# Reviewing an antibody Fv against a Hydrotalea T9SS sorting domain protein

The starting design was an antibody Fv set against a T9SS type A sorting domain-containing protein from Hydrotalea. The target sequence may represent just one domain.

Target: MFPNPVRASLTIQLPDSIHLSNTFITITNLDGRRIITLHPNSLSPLISTTHWAAGMYLVTIYEGTKKIAVQQIIKYN

Starting design: VH: QVQLVESGGGLVKPGGSLRLSCAASGFTFSLRSMTWIRQAPGQGLEWVSYISNESELIYYADSVKGRFTISRDNAKNSLFLQMNSLRVEDTAVYYCARLVSSGSFAVWGQGTTVTVSS VL: DIQMTQSPSSLSASVGDRVTITCRASQSIGSLLNWYQQKPGKAPKLLIYAASNLQSGVPSRFSGSGSGTDFTLTISSLQPEDFATYYCQQFNPRGRFTFGQGTRLEIK

The two are predicted to dock like this:
């Protein structure tokens, strides 16, 4: 997932082998609040982060009920 | 009211082991990333370890990597630090702290003292 | 890793003085710098988060400023309860956290 830190946008690179129809991505802040739930329609979804508060975020990629990746992202202003 | 209470500190010889616990209350523990931070006598604050809310991401300071293990039990609202191969320089007060979105530590426990001495 | 350098390491001041403490990061950290106060025998207390935001319950005589690499904590009129050690702190994308070495503020 890049860039990290982000300022305006975040690109999430998904594995070529993923089943997109069964894939969703969650983004939560570290206070536990879910910011985004996204169902990607490509292997490289782009997310606008311009309106995110500066701080730490946790990005989790699911395929079905399985967590396949987790990464911490820092938003700068 | 949000509370963190550390326990398990004590006197141990170099090369020994000790397990610290942190009991959490007053918030949804399973939604929060947690940390251990230590302070040697007369010294500054040193971050030790981080664990995400469901233990997916775990990080250690270089000074403890390979010797310390952070873990959590969300059903028991508990955070742990297993400390192996202890050294005199590990002597410190150990705090658990809750991480918030600004990357800050708004809630700290009272600390538990670990003394490593021959 | 990002190194945090505080200046000065210690400072003597009188009640009523305006006090500034600086913190410099070895590379840009945006505005994600936090300040703590610690009194002997106590856990640290968060004062300022994200460079300039006052934590709930902290007196308005405390303020923070800066972005990039250079940050300042200011106490506009020093009170007896403000004699303590002050730490700055940042974090990086690899989940590592770094504190400054501390600034001890003593009564003159």
């Amino acid at each position: 997932m890049f860039p990290n830190p982000v300022r305006a946008s975040l690109t999430i690179q998904l594995p070529d082998s993923i089943h997109l129809s069964n894939t969703f991505i969650t983004i939560t802040n570290l206070d536990g609040r879910r910011i985004i739930t996204l169902h990607p329609n490509s292997l490289s979804p782009l997310i606008s982060t311009t309106h995110w508060a500066a701080g730490m975020y946790l990005v989790t990629i699911y395929e079905g009920t399985k967590k396949i990746a987790v990464q911490q992202i820092i938003k700068y202003n | 009211q949000v509370q963190l209470v550390e326990s398990g500190g004590g006197l141990v010889k170099p090369g020994g082991s000790l397990r610290l616990s942190c009991a959490a209350s007053g918030f949804t523990f399973s939604l929060r990333s947690m940390t251990w931070i230590r302070q040697a006598p007369g010294q500054g604050l040193e971050w030790v370890s981080y664990i995400s809310n469901e233990s997916e991401l775990i990080y250690y300071a270089d000074s403890v990597k390979g010797r310390f293990t952070i873990s959590r039990d969300n059903a028991k609202n508990s955070l742990f630090l297993q400390m192996n191969s202890l050294r005199v320089e590990d002597t410190a007060v150990y705090y658990c702290a809750r991480l918030v979105s600004s990357g800050s530590f708004a809630v700290w426990g009272q600390g538990t003292t670990v003394t490593v001495s021959s | 890793d990002i190194q945090m350098t505080q200046s000065p390491s210690s400072l003597s001041a009188s009640v009523g003085d305006r006090v500034t403490i600086t913190c410099r990061a070895s590379q840009s950290i945006g505005s994600l710098l936090n300040w703590y106060q610690q009194k002997p025998g106590k856990a640290p207390k968060l004062l300022i988060y994200a460079a300039s935001n006052l934590q709930s319950g902290v007196p308005s005589r405390f303020s923070g400023s800066g972005s990039g690499t250079d940050f300042t904590l200011t106490i506009s009129s020093l009170q007896p309860e403000d004699f303590a050690t002050y730490y700055c702190q940042q974090f990086n994308p690899r989940g590592r956290f770094t504190f400054g070495q501390g600034t001890r503020l003593e009564i003159k």

All structures and binding outcomes here were computed, and none was measured. H: and L: mark the binder's heavy and light chains, and unprefixed residues belong to the target. Numbering runs sequentially along each chain and follows no antibody scheme.

The Fv sat across several target strands and their neighbouring loops. H:L99, L:F91 and L:F97 gathered around M56, while H:S101 hydrogen-bonded to L30, D31 and M56. CDR-H2 covered V70 through Q72, with H:E54 and H:E56 forming salt bridges to K67. Each design was compared with the incumbent, the best one up to that point.

## H:S101F

With H:S101F, the predicted binding verdict was a worsening. The CDR-H3 serine had hydrogen-bonded to D31 and to the backbone of L30 and D31. Phenylalanine kept the bonds made by its own backbone and lay against N29 and A53 through Y57, but had no hydroxyl to offer. The added bulk apparently could not replace that polar fit.

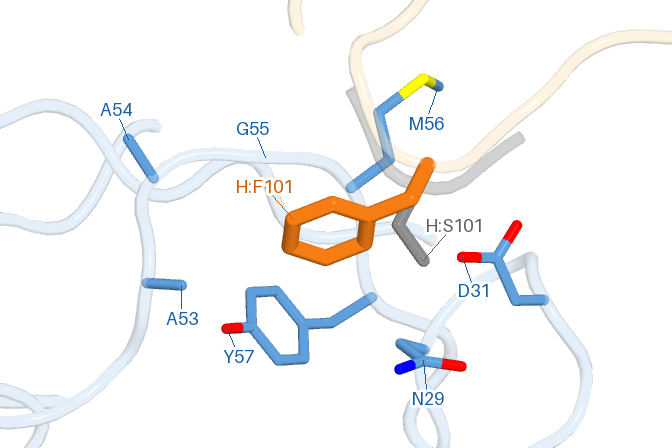
H:S101F beside N29, D31 and A53 through Y57, with the old side chain gray, the new one orange and target residues blue. Here and below, any dashes link polar atoms that lie close in one sampled model; the description keeps to bonds found in a majority of the models.

## H:S33R

Against the incumbent, H:S33R likely lost on binding. The CDR-H1 serine had only grazed L30, whereas arginine reached L30 and L58 and hydrogen-bonded to Q72. Meanwhile, H:R32 and H:S101 lost bonds to the D31 backbone. A long, charged side chain among leucines may have cost more than it gained.

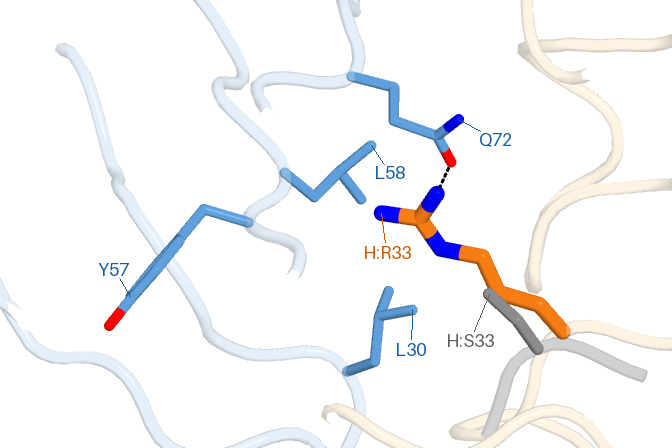
H:S33R with L30, Y57, L58 and Q72.

## H:R32F and L:N92D

The computed outcome of H:R32F with L:N92D was essentially no change in engagement. In CDR-H1, phenylalanine stayed against D31 but gave up arginine's hydrogen bond to its backbone. The CDR-L3 aspartate, like the asparagine, only skimmed Q72 and I74. The lost bond seemed dispensable, although the swaps could have offset each other.

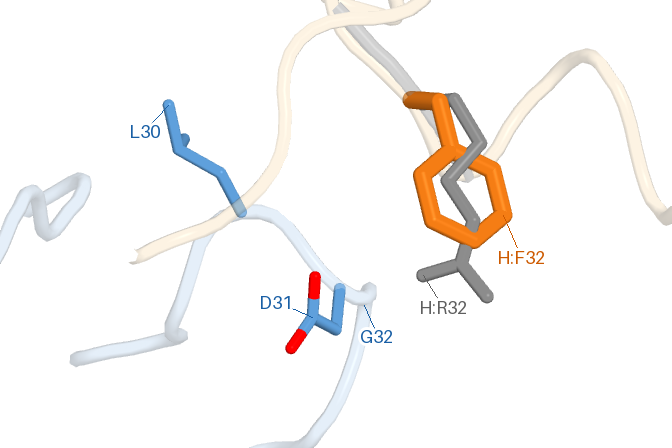
H:R32F with L30, D31 and G32.

## L:L32F

Modelled binding worsened with L:L32F. The CDR-L1 leucine had rested on A54, G55 and Y76, and the ring extended this to I74 and K75. H:S101 lost its bonds to the L30 and D31 backbone, though it now leaned on L30. The larger side chain may have shifted how the Fv sat.

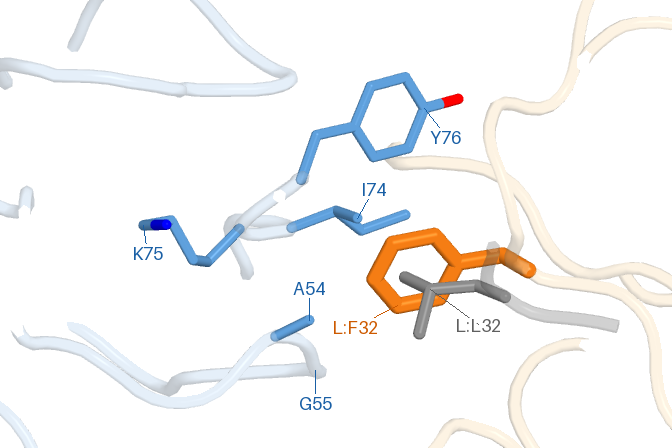
L:L32F with A54, G55, I74, K75 and Y76.

## H:Y50W

Once the binder acquired H:Y50W, the complex was expected to be more stable. This CDR-H2 position traded tyrosine's hydrogen bond to Q72 for an indole against M56, and the L:P93 backbone picked up Q72. H:S101 gained contact with N29 but lost its bonds to the L30 and D31 backbone, so that loss was not always decisive. Better burial of the methionine plausibly drove the gain, and this design became the incumbent.

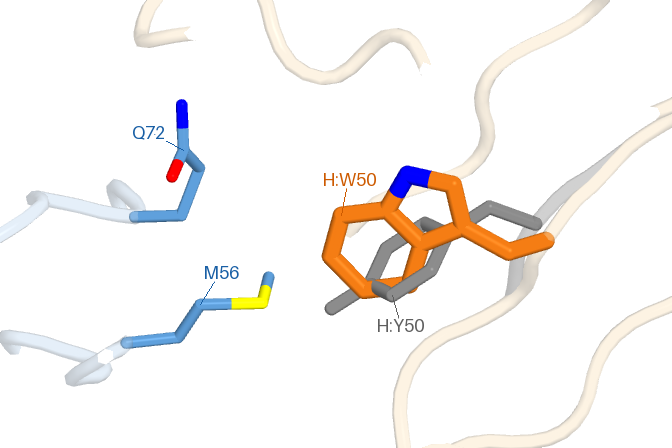
H:Y50W with M56 and Q72.

## L:I29V

For L:I29V, the predicted binding verdict was steady. Both side chains only brushed Y76 from CDR-L1, so the missing methyl group probably had little to do at the interface. The incumbent kept its isoleucine.

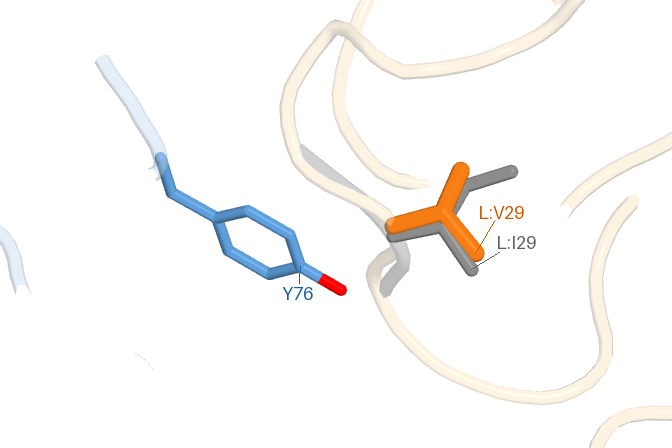
L:I29V with Y76.

## H:S102T

H:S102T likely tied with the incumbent on binding. The CDR-H3 serine had no lasting target contact, and threonine just reached G55. That seemed too little to matter, and the swap was dropped.

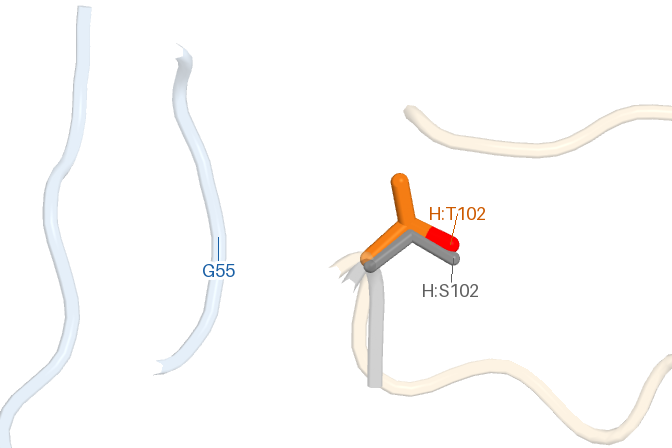
H:S102T with G55.

## H:L57M

The modelled result of H:L57M was a loss of engagement. Methionine covered V70, Q71 and Q72 from CDR-H2 just as leucine had, while H:S101 lost contact with N29. The contacts explained little, though the branched, less flexible leucine may have fitted the strand better.

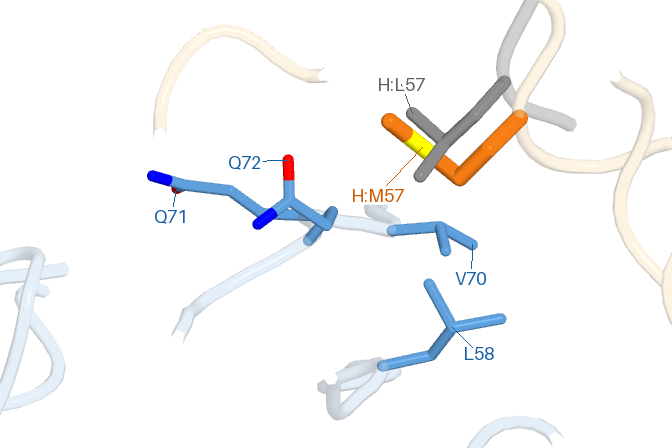
H:L57M with L58, V70, Q71 and Q72.

## L:P93V

Predicted binding held with L:P93V. Valine preserved the CDR-L3 proline's contacts with N4, P5 and I74 and its backbone bond to Q72, and L:F91 gained contact with G55. Either compact nonpolar residue appeared to serve, and proline stayed.

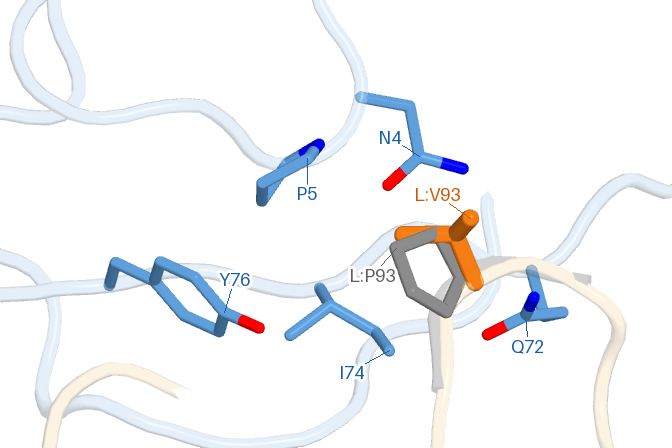
L:P93V with N4, P5, Q72, I74 and Y76.

## H:R32Y and H:W50M

With H:R32Y and H:W50M, the complex was expected to be far less stable. Tyrosine remained against D31 but could not form the salt bridge that arginine made in the incumbent. Methionine left M56 and only grazed Q72. The earlier tolerance of a ring at H:32 pointed toward the missing tryptophan, but this pair did not isolate the cause.

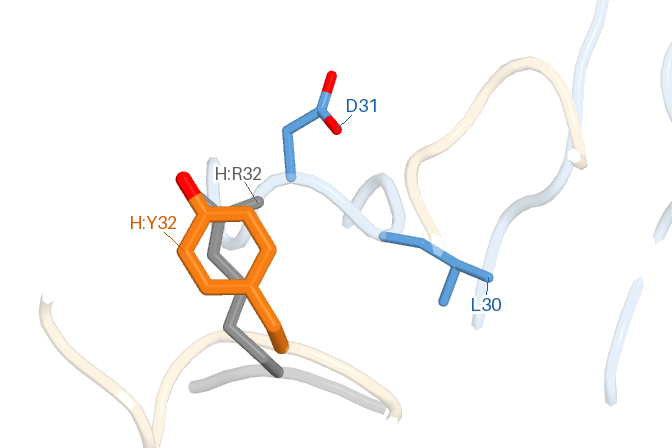
H:R32Y with L30 and D31.

## H:Y59A and H:V100N

The computed verdict on H:Y59A with H:V100N was unchanged binding. Alanine gave up a faint CDR-H2 contact with Q72. In CDR-H3, asparagine skirted L30, D31 and M56 as valine had, and H:S101 gained contact with L30. Neither original side chain looked like an anchor, and neither swap was kept.

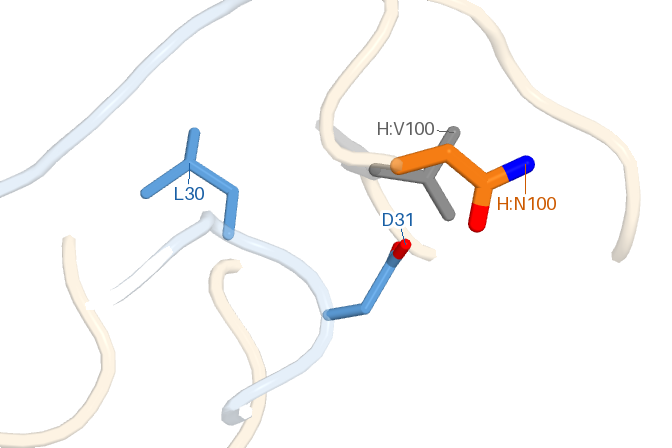
H:V100N with L30 and D31.

## H:G103R

Against the incumbent, H:G103R was predicted to lose heavily on binding. The CDR-H3 glycine had sat at the edge of M56. With arginine, the complex could not be modelled reliably, so its contacts were unknown. The loop may have needed glycine's small size or backbone freedom.

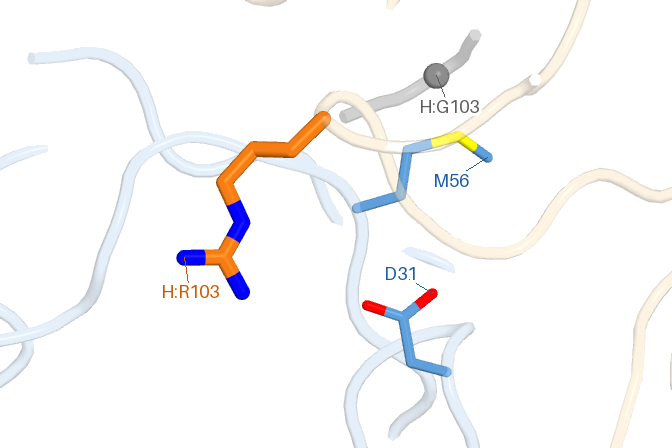
H:G103R laid onto the earlier design's pose, with D31 and M56.

## L:S31T

L:S31T brought no real change in predicted engagement. The CDR-L1 serine had no persistent contact, while threonine lightly met A54 and N77, and L:F91 gained contact with G55. These additions seemed marginal, and serine was retained.

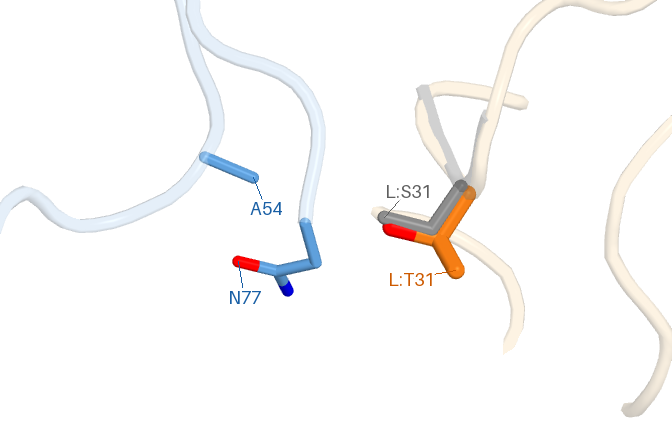
L:S31T with A54 and N77.

## H:E56D and L:F91I

Modelled binding improved with H:E56D and L:F91I. The shorter CDR-H2 acid kept the K67 salt bridge and the V70 contact. In CDR-L3, isoleucine held M56 and I74 but released Q72, and L:P93 came away from I74. Smaller side chains may have seated more comfortably, but neither swap could be credited alone. Both entered the incumbent.

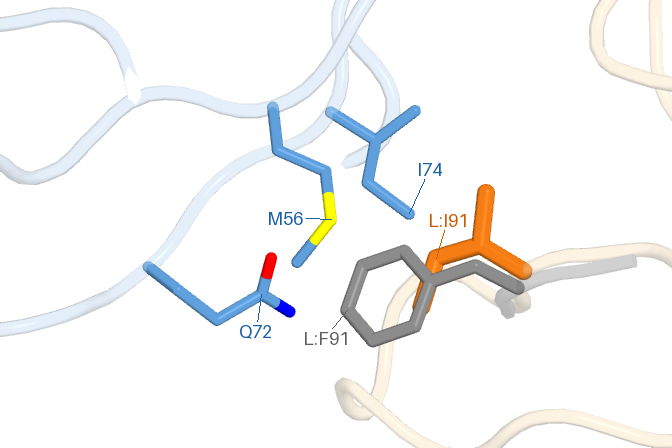
L:F91I with M56, Q72 and I74.

## H:S102Q

Given H:S102Q, the complex was expected to be about as stable as before. Serine now brushed G55, and glutamine added only a light touch on A54. As with threonine, the position seemed too peripheral to reward a larger polar group, so serine stayed.

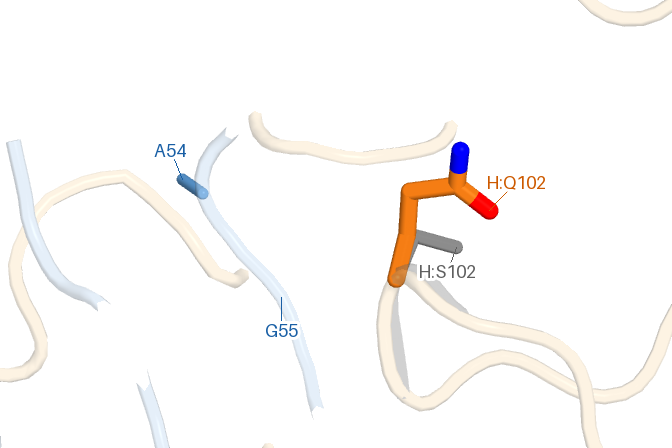
H:S102Q with A54 and G55.

## L:G95D

For L:G95D, the predicted binding verdict was worse. The CDR-L3 glycine had been in slight contact with Q72, and aspartate made no lasting target contact. So small a loss hardly explained the result, but the loop may have relied on a backbone shape that favors glycine.

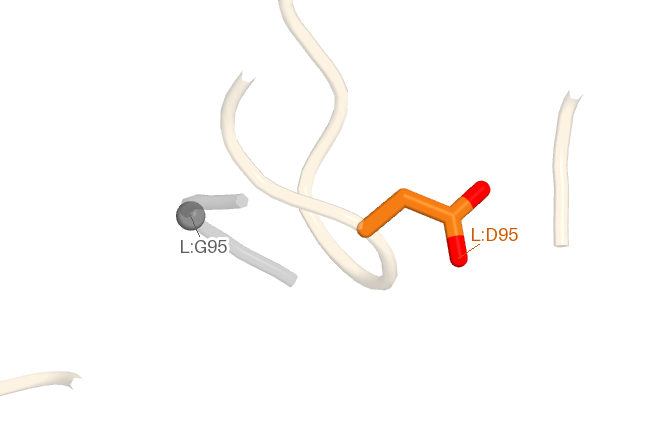
L:G95D with the old binder laid onto the new pose, and no target residue close enough to draw.

## L:R94K

L:R94K likely drew level with the incumbent on binding. Both residues offered a positive charge in CDR-L3 and only skimmed Q72. Nothing seemed to depend on arginine's particular head group, and the incumbent stood.

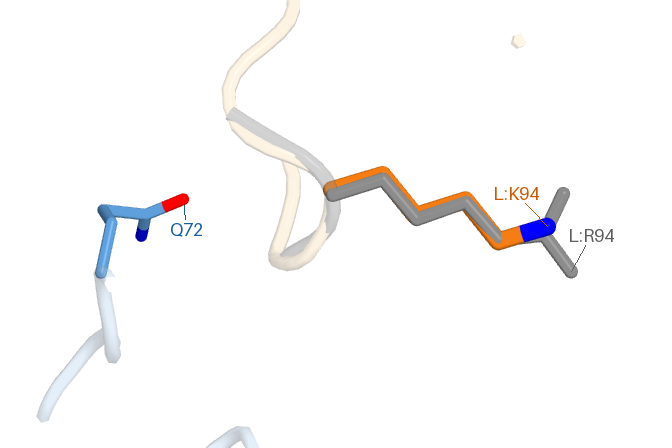
L:R94K with Q72.

## H:V100A

The computed outcome of H:V100A was better engagement. Valine had lightly touched L30 and D31, and alanine did the same while also brushing M56. The contacts did not account for the gain. Since asparagine, about as large as valine, had made no difference in an earlier pair, trimming the side chain may have helped CDR-H3 settle. The swap was kept.

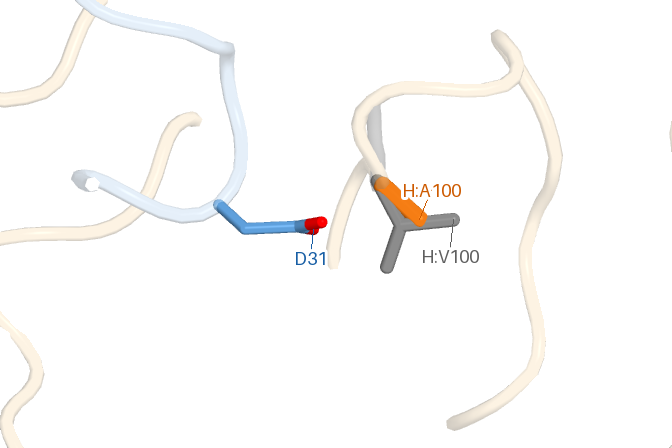
H:V100A with D31.

## The resulting design

The best design carried H:Y50W, H:E56D, H:V100A and L:F91I. It was predicted to bind far better than the start, with a confidently modelled interface.

Final design: VH: QVQLVESGGGLVKPGGSLRLSCAASGFTFSLRSMTWIRQAPGQGLEWVSWISNESDLIYYADSVKGRFTISRDNAKNSLFLQMNSLRVEDTAVYYCARLASSGSFAVWGQGTTVTVSS VL: DIQMTQSPSSLSASVGDRVTITCRASQSIGSLLNWYQQKPGKAPKLLIYAASNLQSGVPSRFSGSGSGTDFTLTISSLQPEDFATYYCQQINPRGRFTFGQGTRLEIK

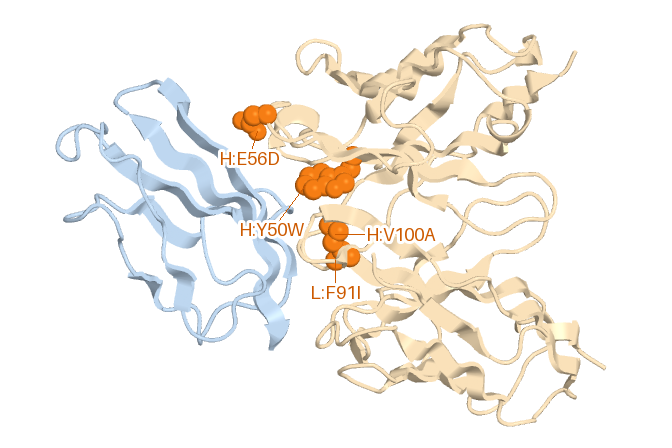
The whole final complex, with the target pale blue, the binder pale orange and side chains that differ from the start as orange spheres.

## What the target wanted

The predictions favored a nonpolar enclosure around M56, built from H:W50, H:L99, L:I91 and L:F97 and extending to L30 and I74. Tryptophan was preferred to tyrosine at H:50. Leucine did better than methionine at H:57, along V70 through Q72, and better than phenylalanine at L:32, over A54, G55 and Y76. Proline or valine at L:93 suited N4 and P5.

Around that core, the models favored a small hydroxyl side chain at H:101 for D31, with its backbone bonded to M56, and alanine beside it at H:100. Acids at H:54 and H:56 paired with K67, and H:R32 paired with D31, though the need for these charges was never tested in isolation. H:102, L:29, L:31 and L:94 accepted the modest swaps tried without predicted benefit.

The predictions argued against arginine at H:33, rings at H:101 or L:32, and charged replacements for the glycines at H:103 and L:95. Touching more of the target was no guarantee of better modelled binding, and the only enlargement that paid off put tryptophan against M56.